Q: One aspartate on the target, a four-helix bundle copper-binding protein, has three charged side chains of an 84-residue minibinder gathered around it.

The target sequence is: MHTQEMIAAHPHVQGNVNEALLRCIDLCHDCAQACTACADACLGEKGVSELIQCIRLNLDCADLCNASAGIGSRRTGSNQEVMKRVLEACAEACRVCAEECGKHATRHNHCRICADACRACEDACTRAIGTIKVAMH

The starting binder is: GREELEREAERLVEEIVAELQAMLAYQMESEARIQEALAKAGSPEEFAEVDEMVARVFAEKARFRARIERLVERLEAVEERLAQ

Predicted structure:
């Protein structure tokens, strides 16, 4: 991943790197890949009927993590309210996905790995949200 | 009876799994196509074509989700009857 190098080099970021957001972007990339890989692994399990909700949540979480990483990486202009709302949705998707994957973690190591990635991503999203200043209504 | 409901539940699971497999494959293929198209785009017309691709992928994934939701609802109804 080249996230840190690209953001640090951005002409609109010089000297004002938001470390919490940078970590959030990195973990969203990792979580999206973990969720996609976990969904695929779940589809290959003999007990797939027990994993249907896990697969559904993994695919939703991957979509939100990919969107969050993309929006967070774009530093041209001010989209702070949109970014905050997307990160909030992503944190919730990660929380729910981690809960569901956690139910299967002892049977399926890929579910344990995915749950861990989702928990780390949820925490990173929450921390990044806390650094975003949005006009109150 | 019970045997018929159990067979129906099994058929629904198979159908749900097939839809999930197709949705995942579609997601991976469409992401690759969009990335390639973005890398080649240089004109306003070419960027508009990529926007259309993205819109179609969103719509198709929504259709997958709707079909899967209906199948899950049917499976839940069968499972509820089996629990009686």
């Amino acid at each position: 991943m080249h996230t840190q190098e690209m953001i640090a080099a951005h002409p609109h970021v010089q000297g004002n790197v938001n470390e919490a957001l940078l970590r959030c972007i990195d973990l969203c990339h990792d979580c999206a890949q973990a969720c996609t890989a976990c969904a695929d692994a779940c589809l290959g399990e003999k007990g797939v009927s027990e994993l249907i909700q896990c697969i559904r949540l993994n695919l939703d979480c991957a979509d939100l993590c990919n969107a969050s990483a993309g929006i967070g990486s774009r530093r041209t202009g001010s989209n702070q309210e949109v970014m905050k709302r997307v990160l909030e949705a992503c944190a919730e998707a990660c929380r729910v996905c981690a809960e569901e994957c956690g139910k299967h973690a002892t049977r399926h190591n890929h579910c344990r790995i995915c749950a861990d990635a989702c928990r780390a991503c949820e925490d990173a999203c929450t921390r990044a949200i806390g650094t975003i200043k949005v006009a109150m209504h | 009876g019970r045997e018929e409901l159990e067979r129906e539940a099994e058929r629904l699971v198979e159908e749900i799994v097939a839809e999930l497999q197709a949705m995942l494959a579609y997601q991976m293929e469409s992401e690759a196509r969009i990335q390639e198209a973005l890398a080649k785009a240089g004109s306003p017309e070419e960027f508009a074509e990529v926007d259309e691709m993205v819109a179609r992928v969103f719509a198709e994934k929504a259709r997958f989700r709707a079909r899967i939701e209906r199948l899950v609802e049917r499976l839940e109804a069968v499972e509820e009857r089996l629990a009686q």

How do the two fit together?

A: The structures and every shift in binding come from computation, not measurement. That aspartate is the target's D63. It forms salt bridges with K61 and R65 on the binder's second helix, while E31 on the first helix brings a like charge close. The first helix also lays V13, I16, V17, L20, Q21 and L24 along the target's helices.

Q: With that design as the baseline, what does L20I do? The binder's L20 rests against the target's I55.

A: The variant is disfavored by the calculation. Its placement on the target is uncertain, so contacts cannot explain the result. Isoleucine is as hydrophobic as leucine but branches nearer the backbone, which may fit less well here.

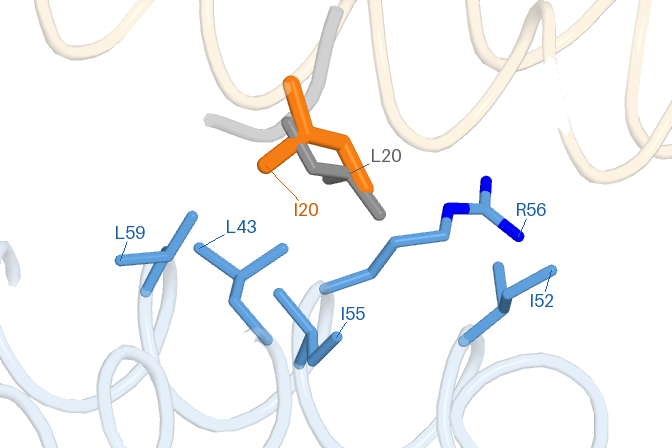
L20I, with the old side chain in gray, the new one in orange, and target residues L43, I52, I55, R56 and L59 in blue. Dashes in these pictures mark polar contacts in a single prediction; the text follows the consensus of the predictions, so the two can differ.

Q: What about V17Y, where the binder's valine touches the target's V48?

A: Predicted affinity is much lower, and no reliable binding arrangement emerges. A tyrosine ring probably needs more room than this contact offers.

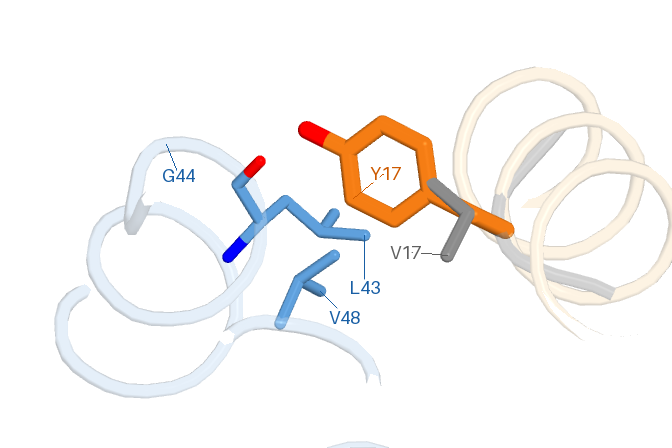
V17Y, overlaid on the baseline pose, with target residues L43, G44 and V48.

Q: And L20E, which puts a carboxylate in place of the leucine against the target's I55?

A: By the score it is far inferior, and the model cannot place the binder with confidence. The likely cost is taking a charged group out of water and setting it against a nonpolar side chain.

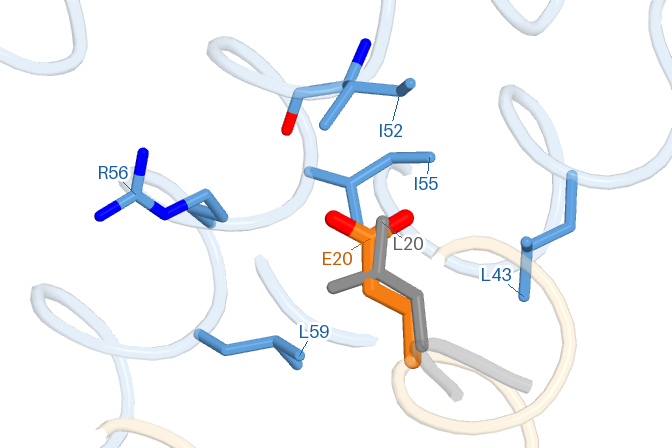
L20E among target residues L43, I52, I55, R56 and L59.

Q: The binder's Q21 lies against the target's L43. How does Q21R fare?

A: The calculation favors it, and it becomes the baseline. The arginine keeps the contact with L43 and adds a hydrogen bond to that residue's backbone, while V72 on the binder's second helix now meets the target's R56. Arginine's length plausibly lets it pack with its stem and donate a hydrogen bond with its tip.

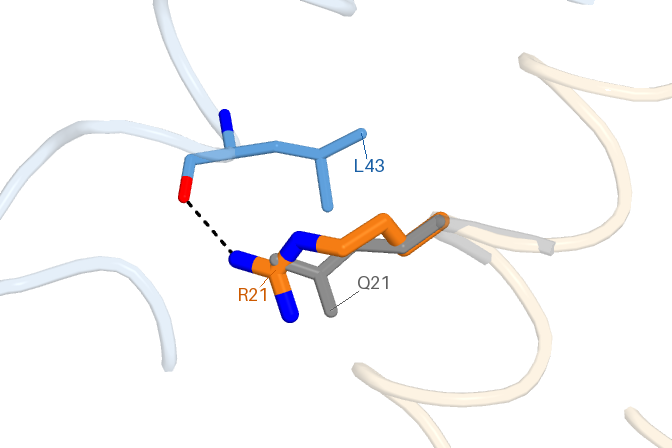
Q21R beside target residue L43.

Q: On that baseline, what happens with L20V, shortening the side chain that meets the target's I55?

A: Predicted affinity is far lower. There is no dependable pose to inspect, but valine may be too short to fill leucine's space, and it is generally less suited to a helix.

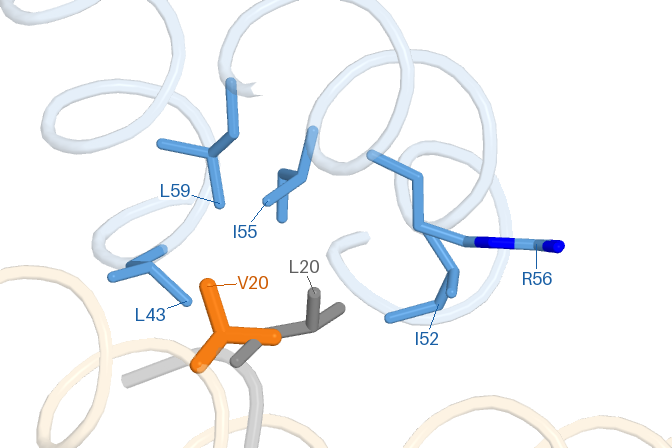
L20V with target residues L43, I52, I55, R56 and L59.

Q: On the second helix, the binder's R65 pairs with the target's D60 and D63. What does R65E do?

A: It is strongly disfavored by the calculation, which leaves the binder's position unresolved. Reversing the charge presumably turns attraction to those aspartates into repulsion.

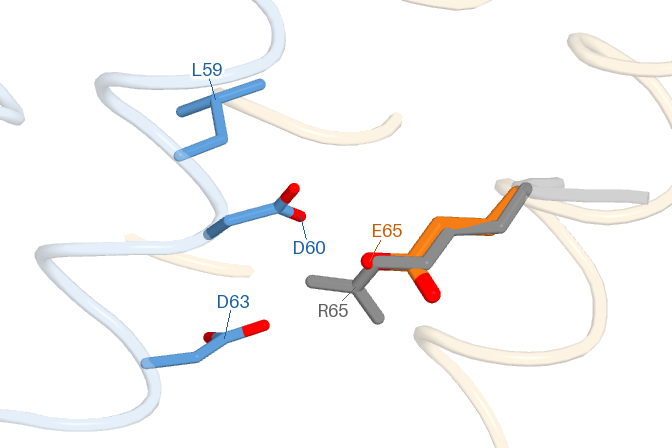
R65E with target residues L59, D60 and D63.

Q: The binder's E31 sits near the like charge of the target's D63 and, in this baseline, hydrogen-bonds to the target's N66. How does E31L compare?

A: It is far inferior by the score, with no trustworthy model of the complex. Leucine removes the like charge but cannot make the hydrogen bond. That suggests a polar side chain is worth more here than relief from the repulsion.

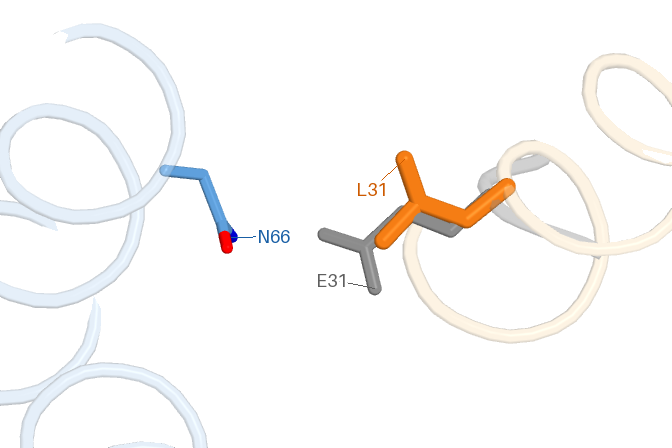
E31L beside target residue N66.

Q: K61R keeps the positive charge that forms a salt bridge with the target's D63. What is the result?

A: Predicted affinity is lower. The arginine retains the salt bridge and also packs against D63, so the contacts do not explain the loss.

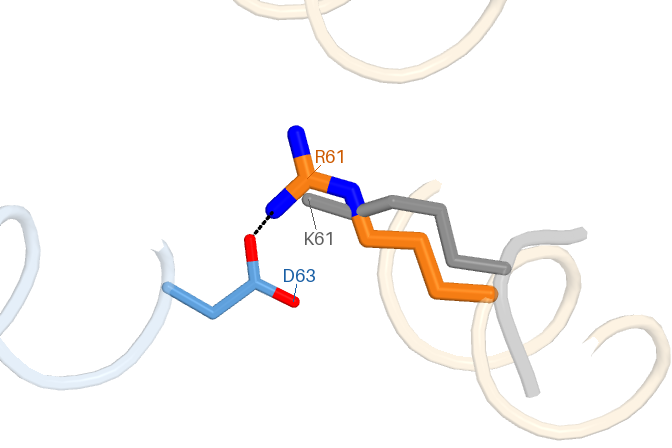
K61R beside target residue D63.

Q: Back on the first helix, the binder's L24 touches the target's D40 and L43. What about L24Y?

A: The calculation disfavors it heavily and settles on no clear pose. The larger, rigid ring may keep the helices from approaching closely.

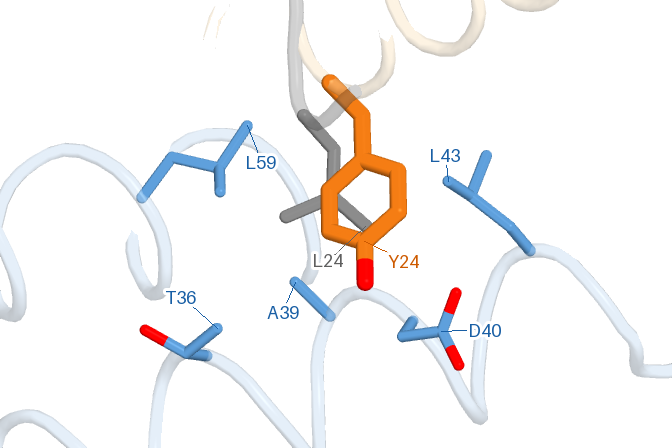
L24Y among target residues T36, A39, D40, L43 and L59.

Q: And I16L, where the binder's isoleucine leans on the target's I52?

A: That variant is inferior by the score. Leucine still reaches I52, so no lost contact accounts for it. Isoleucine's shape may simply match that surface better.

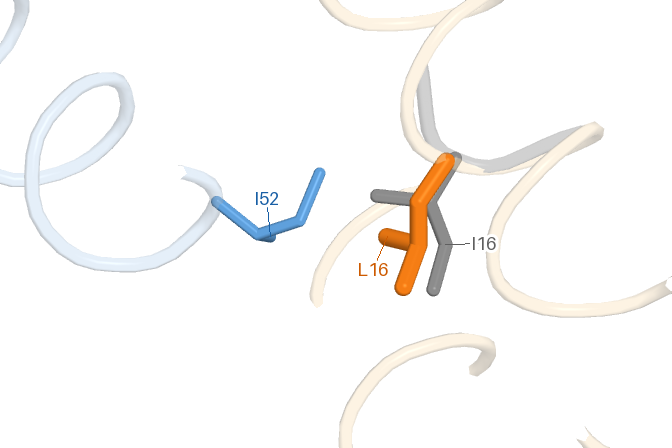
I16L beside target residue I52.

Q: What does R65D do in place of the arginine that bridges to the target's D60 and D63?

A: Predicted affinity is much lower. The new aspartate makes no consistent contact with the target, and the binder's V72 loses its contact with the target's R56. Both acidic substitutions fare badly, which points to a need for positive charge opposite this acidic pair.

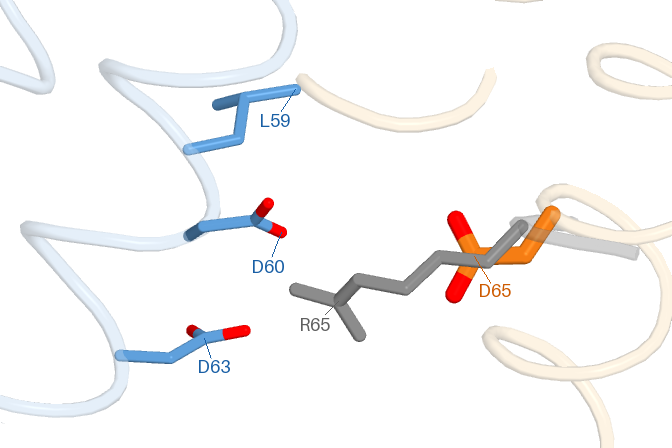
R65D with target residues L59, D60 and D63.

Q: M23, on the binder's first helix, lies against the target's L59. How does M23K come out?

A: It is superior by the score and joins Q21R in the baseline. Lysine still touches L59, probably through its hydrocarbon stem. The binder's L24 gains contact with the target's A39, and the binder's Q27 now packs against L59 and hydrogen-bonds to its backbone, although the binder's R65 loses its salt bridge to the target's D63. Closer seating of the first helix may outweigh that loss.

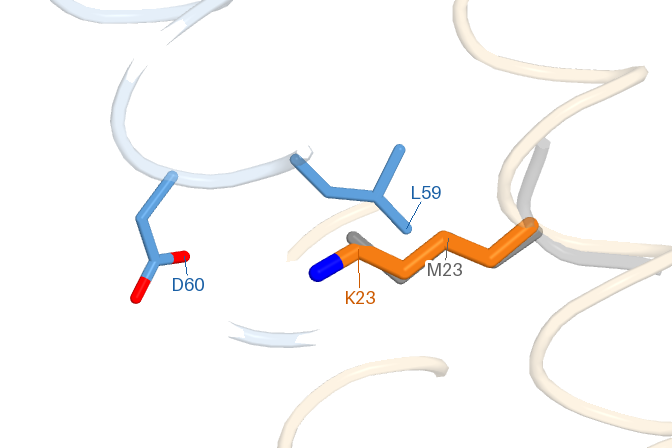
M23K with target residues L59 and D60.

Q: The binder's L20 now contacts the target's I52, I55 and R56. What does L20M change?

A: The calculation disfavors it. Methionine keeps those partners and adds the target's L43. However, the binder's K23 and Q27 both leave the target's L59, with K23 forming a salt bridge to the target's D63 and Q27 a hydrogen bond to the target's T36. The longer side chain may shift how the helix sits, at a cost that the new contacts do not repay.

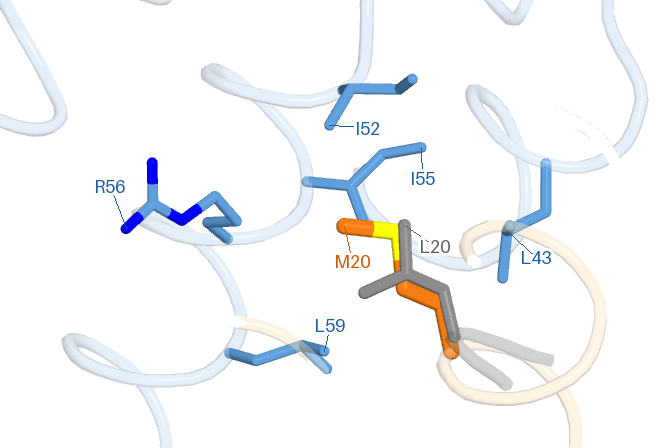
L20M among target residues L43, I52, I55, R56 and L59.

Q: What about V17W, at the valine that meets the target's V48?

A: By the score it is far inferior, and its docking is uncertain. As with tyrosine, an aromatic ring seems too bulky for this spot.

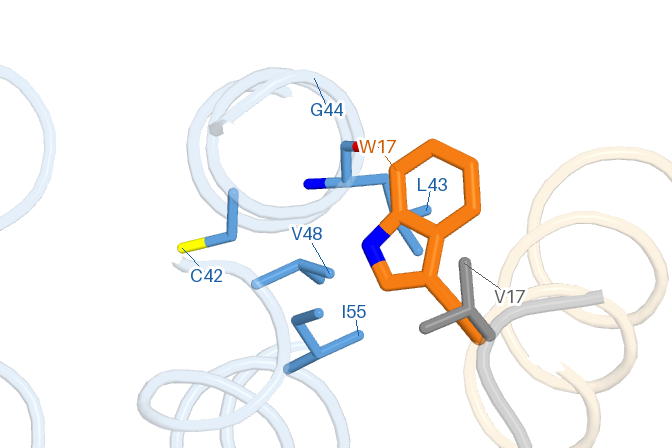
V17W, overlaid on the baseline pose, with target residues C42, L43, G44, V48 and I55.

Q: And I16F, replacing the isoleucine against the target's I52?

A: Predicted affinity is far lower, with no reliable placement of the binder. Taken with I16L, this suggests that the position depends on shape as well as hydrophobicity, and that a ring fits worse than a differently branched chain.

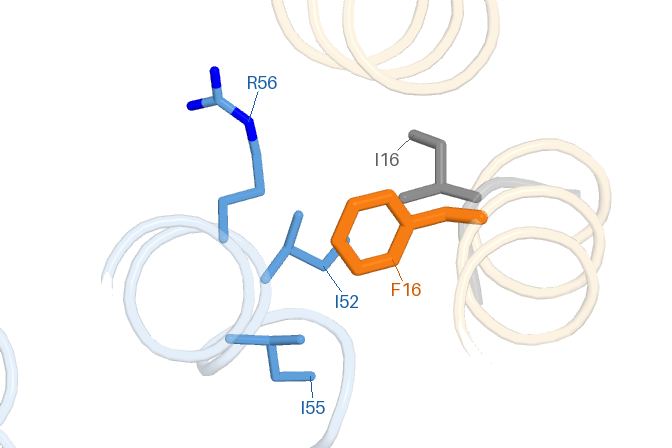
I16F with target residues I52, I55 and R56.

Q: On the first helix, the binder's Q27 touches the target's L59 and D63, hydrogen-bonding to D63 and to the backbone of L59. What does Q27H do?

A: Predicted affinity is higher, so the substitution enters the baseline. Histidine trades those partners for the target's T36, where it both packs and forms a hydrogen bond. The binder's E31 goes from packing against the target's N66 to hydrogen-bonding with it, and the binder's L24 loses a contact with L59. A compact polar ring may suit threonine, which offers both a methyl group and a hydroxyl.

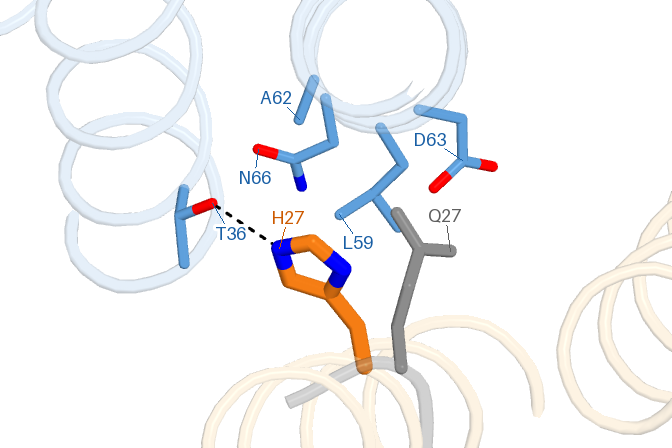
Q27H among target residues T36, L59, A62, D63 and N66.

Q: How does L20V fare on this baseline, where the leucine touches the target's I52 and I55?

A: It is again strongly disfavored by the calculation. Valine contacts the target's L43 and I55 but no longer reaches I52. The binder's L24 loses its contact with L43, while the binder's H27 gains a hydrogen bond to the target's D63. The shorter side chain probably loosens the hydrophobic center of the interface.

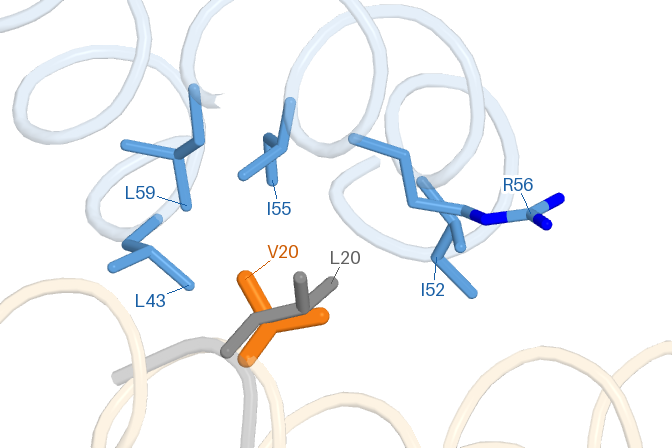
L20V with target residues L43, I52, I55, R56 and L59.

Q: Which design is best overall?

A: Q21R+M23K+Q27H, which is far superior to the start by the score and has a confidently predicted interface. Its sequence is: GREELEREAERLVEEIVAELRAKLAYHMESEARIQEALAKAGSPEEFAEVDEMVARVFAEKARFRARIERLVERLEAVEERLAQ

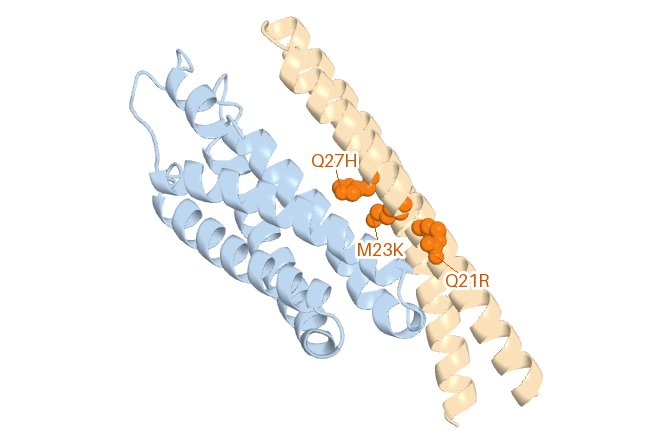
The whole final complex, with the target in pale blue, the binder in pale orange, and the side chains of Q21R+M23K+Q27H as orange spheres.

Q: What does this target want from a binder?

A: The predictions favor a closely fitted aliphatic strip on the binder's first helix: V13 against the target's S49, I16 against its I52, V17 against its V48, L20 against its I52 and I55, and L24 against its A39, D40 and L43. At position 20, leucine outranks isoleucine, methionine, valine and glutamate.

Around that strip, they favor polar side chains that can pack or hydrogen-bond: K23 on the target's L59, H27 on its T36, and E31 on its N66. Arginine is preferred to glutamine at binder position 21, although its contact with the target's L43 does not persist in the final model. On the second helix, they favor positive charges, with K61 facing the target's D63 and R65 its D60, while the binder's I68 and V72 rest against the target's R56.

The predictions argue against aromatic rings at binder positions 16, 17 and 24, a short or acidic residue at 20, leucine at 31, and negative charge at 65. Even the conservative substitutions I16L, L20I and K61R lower the predicted affinity.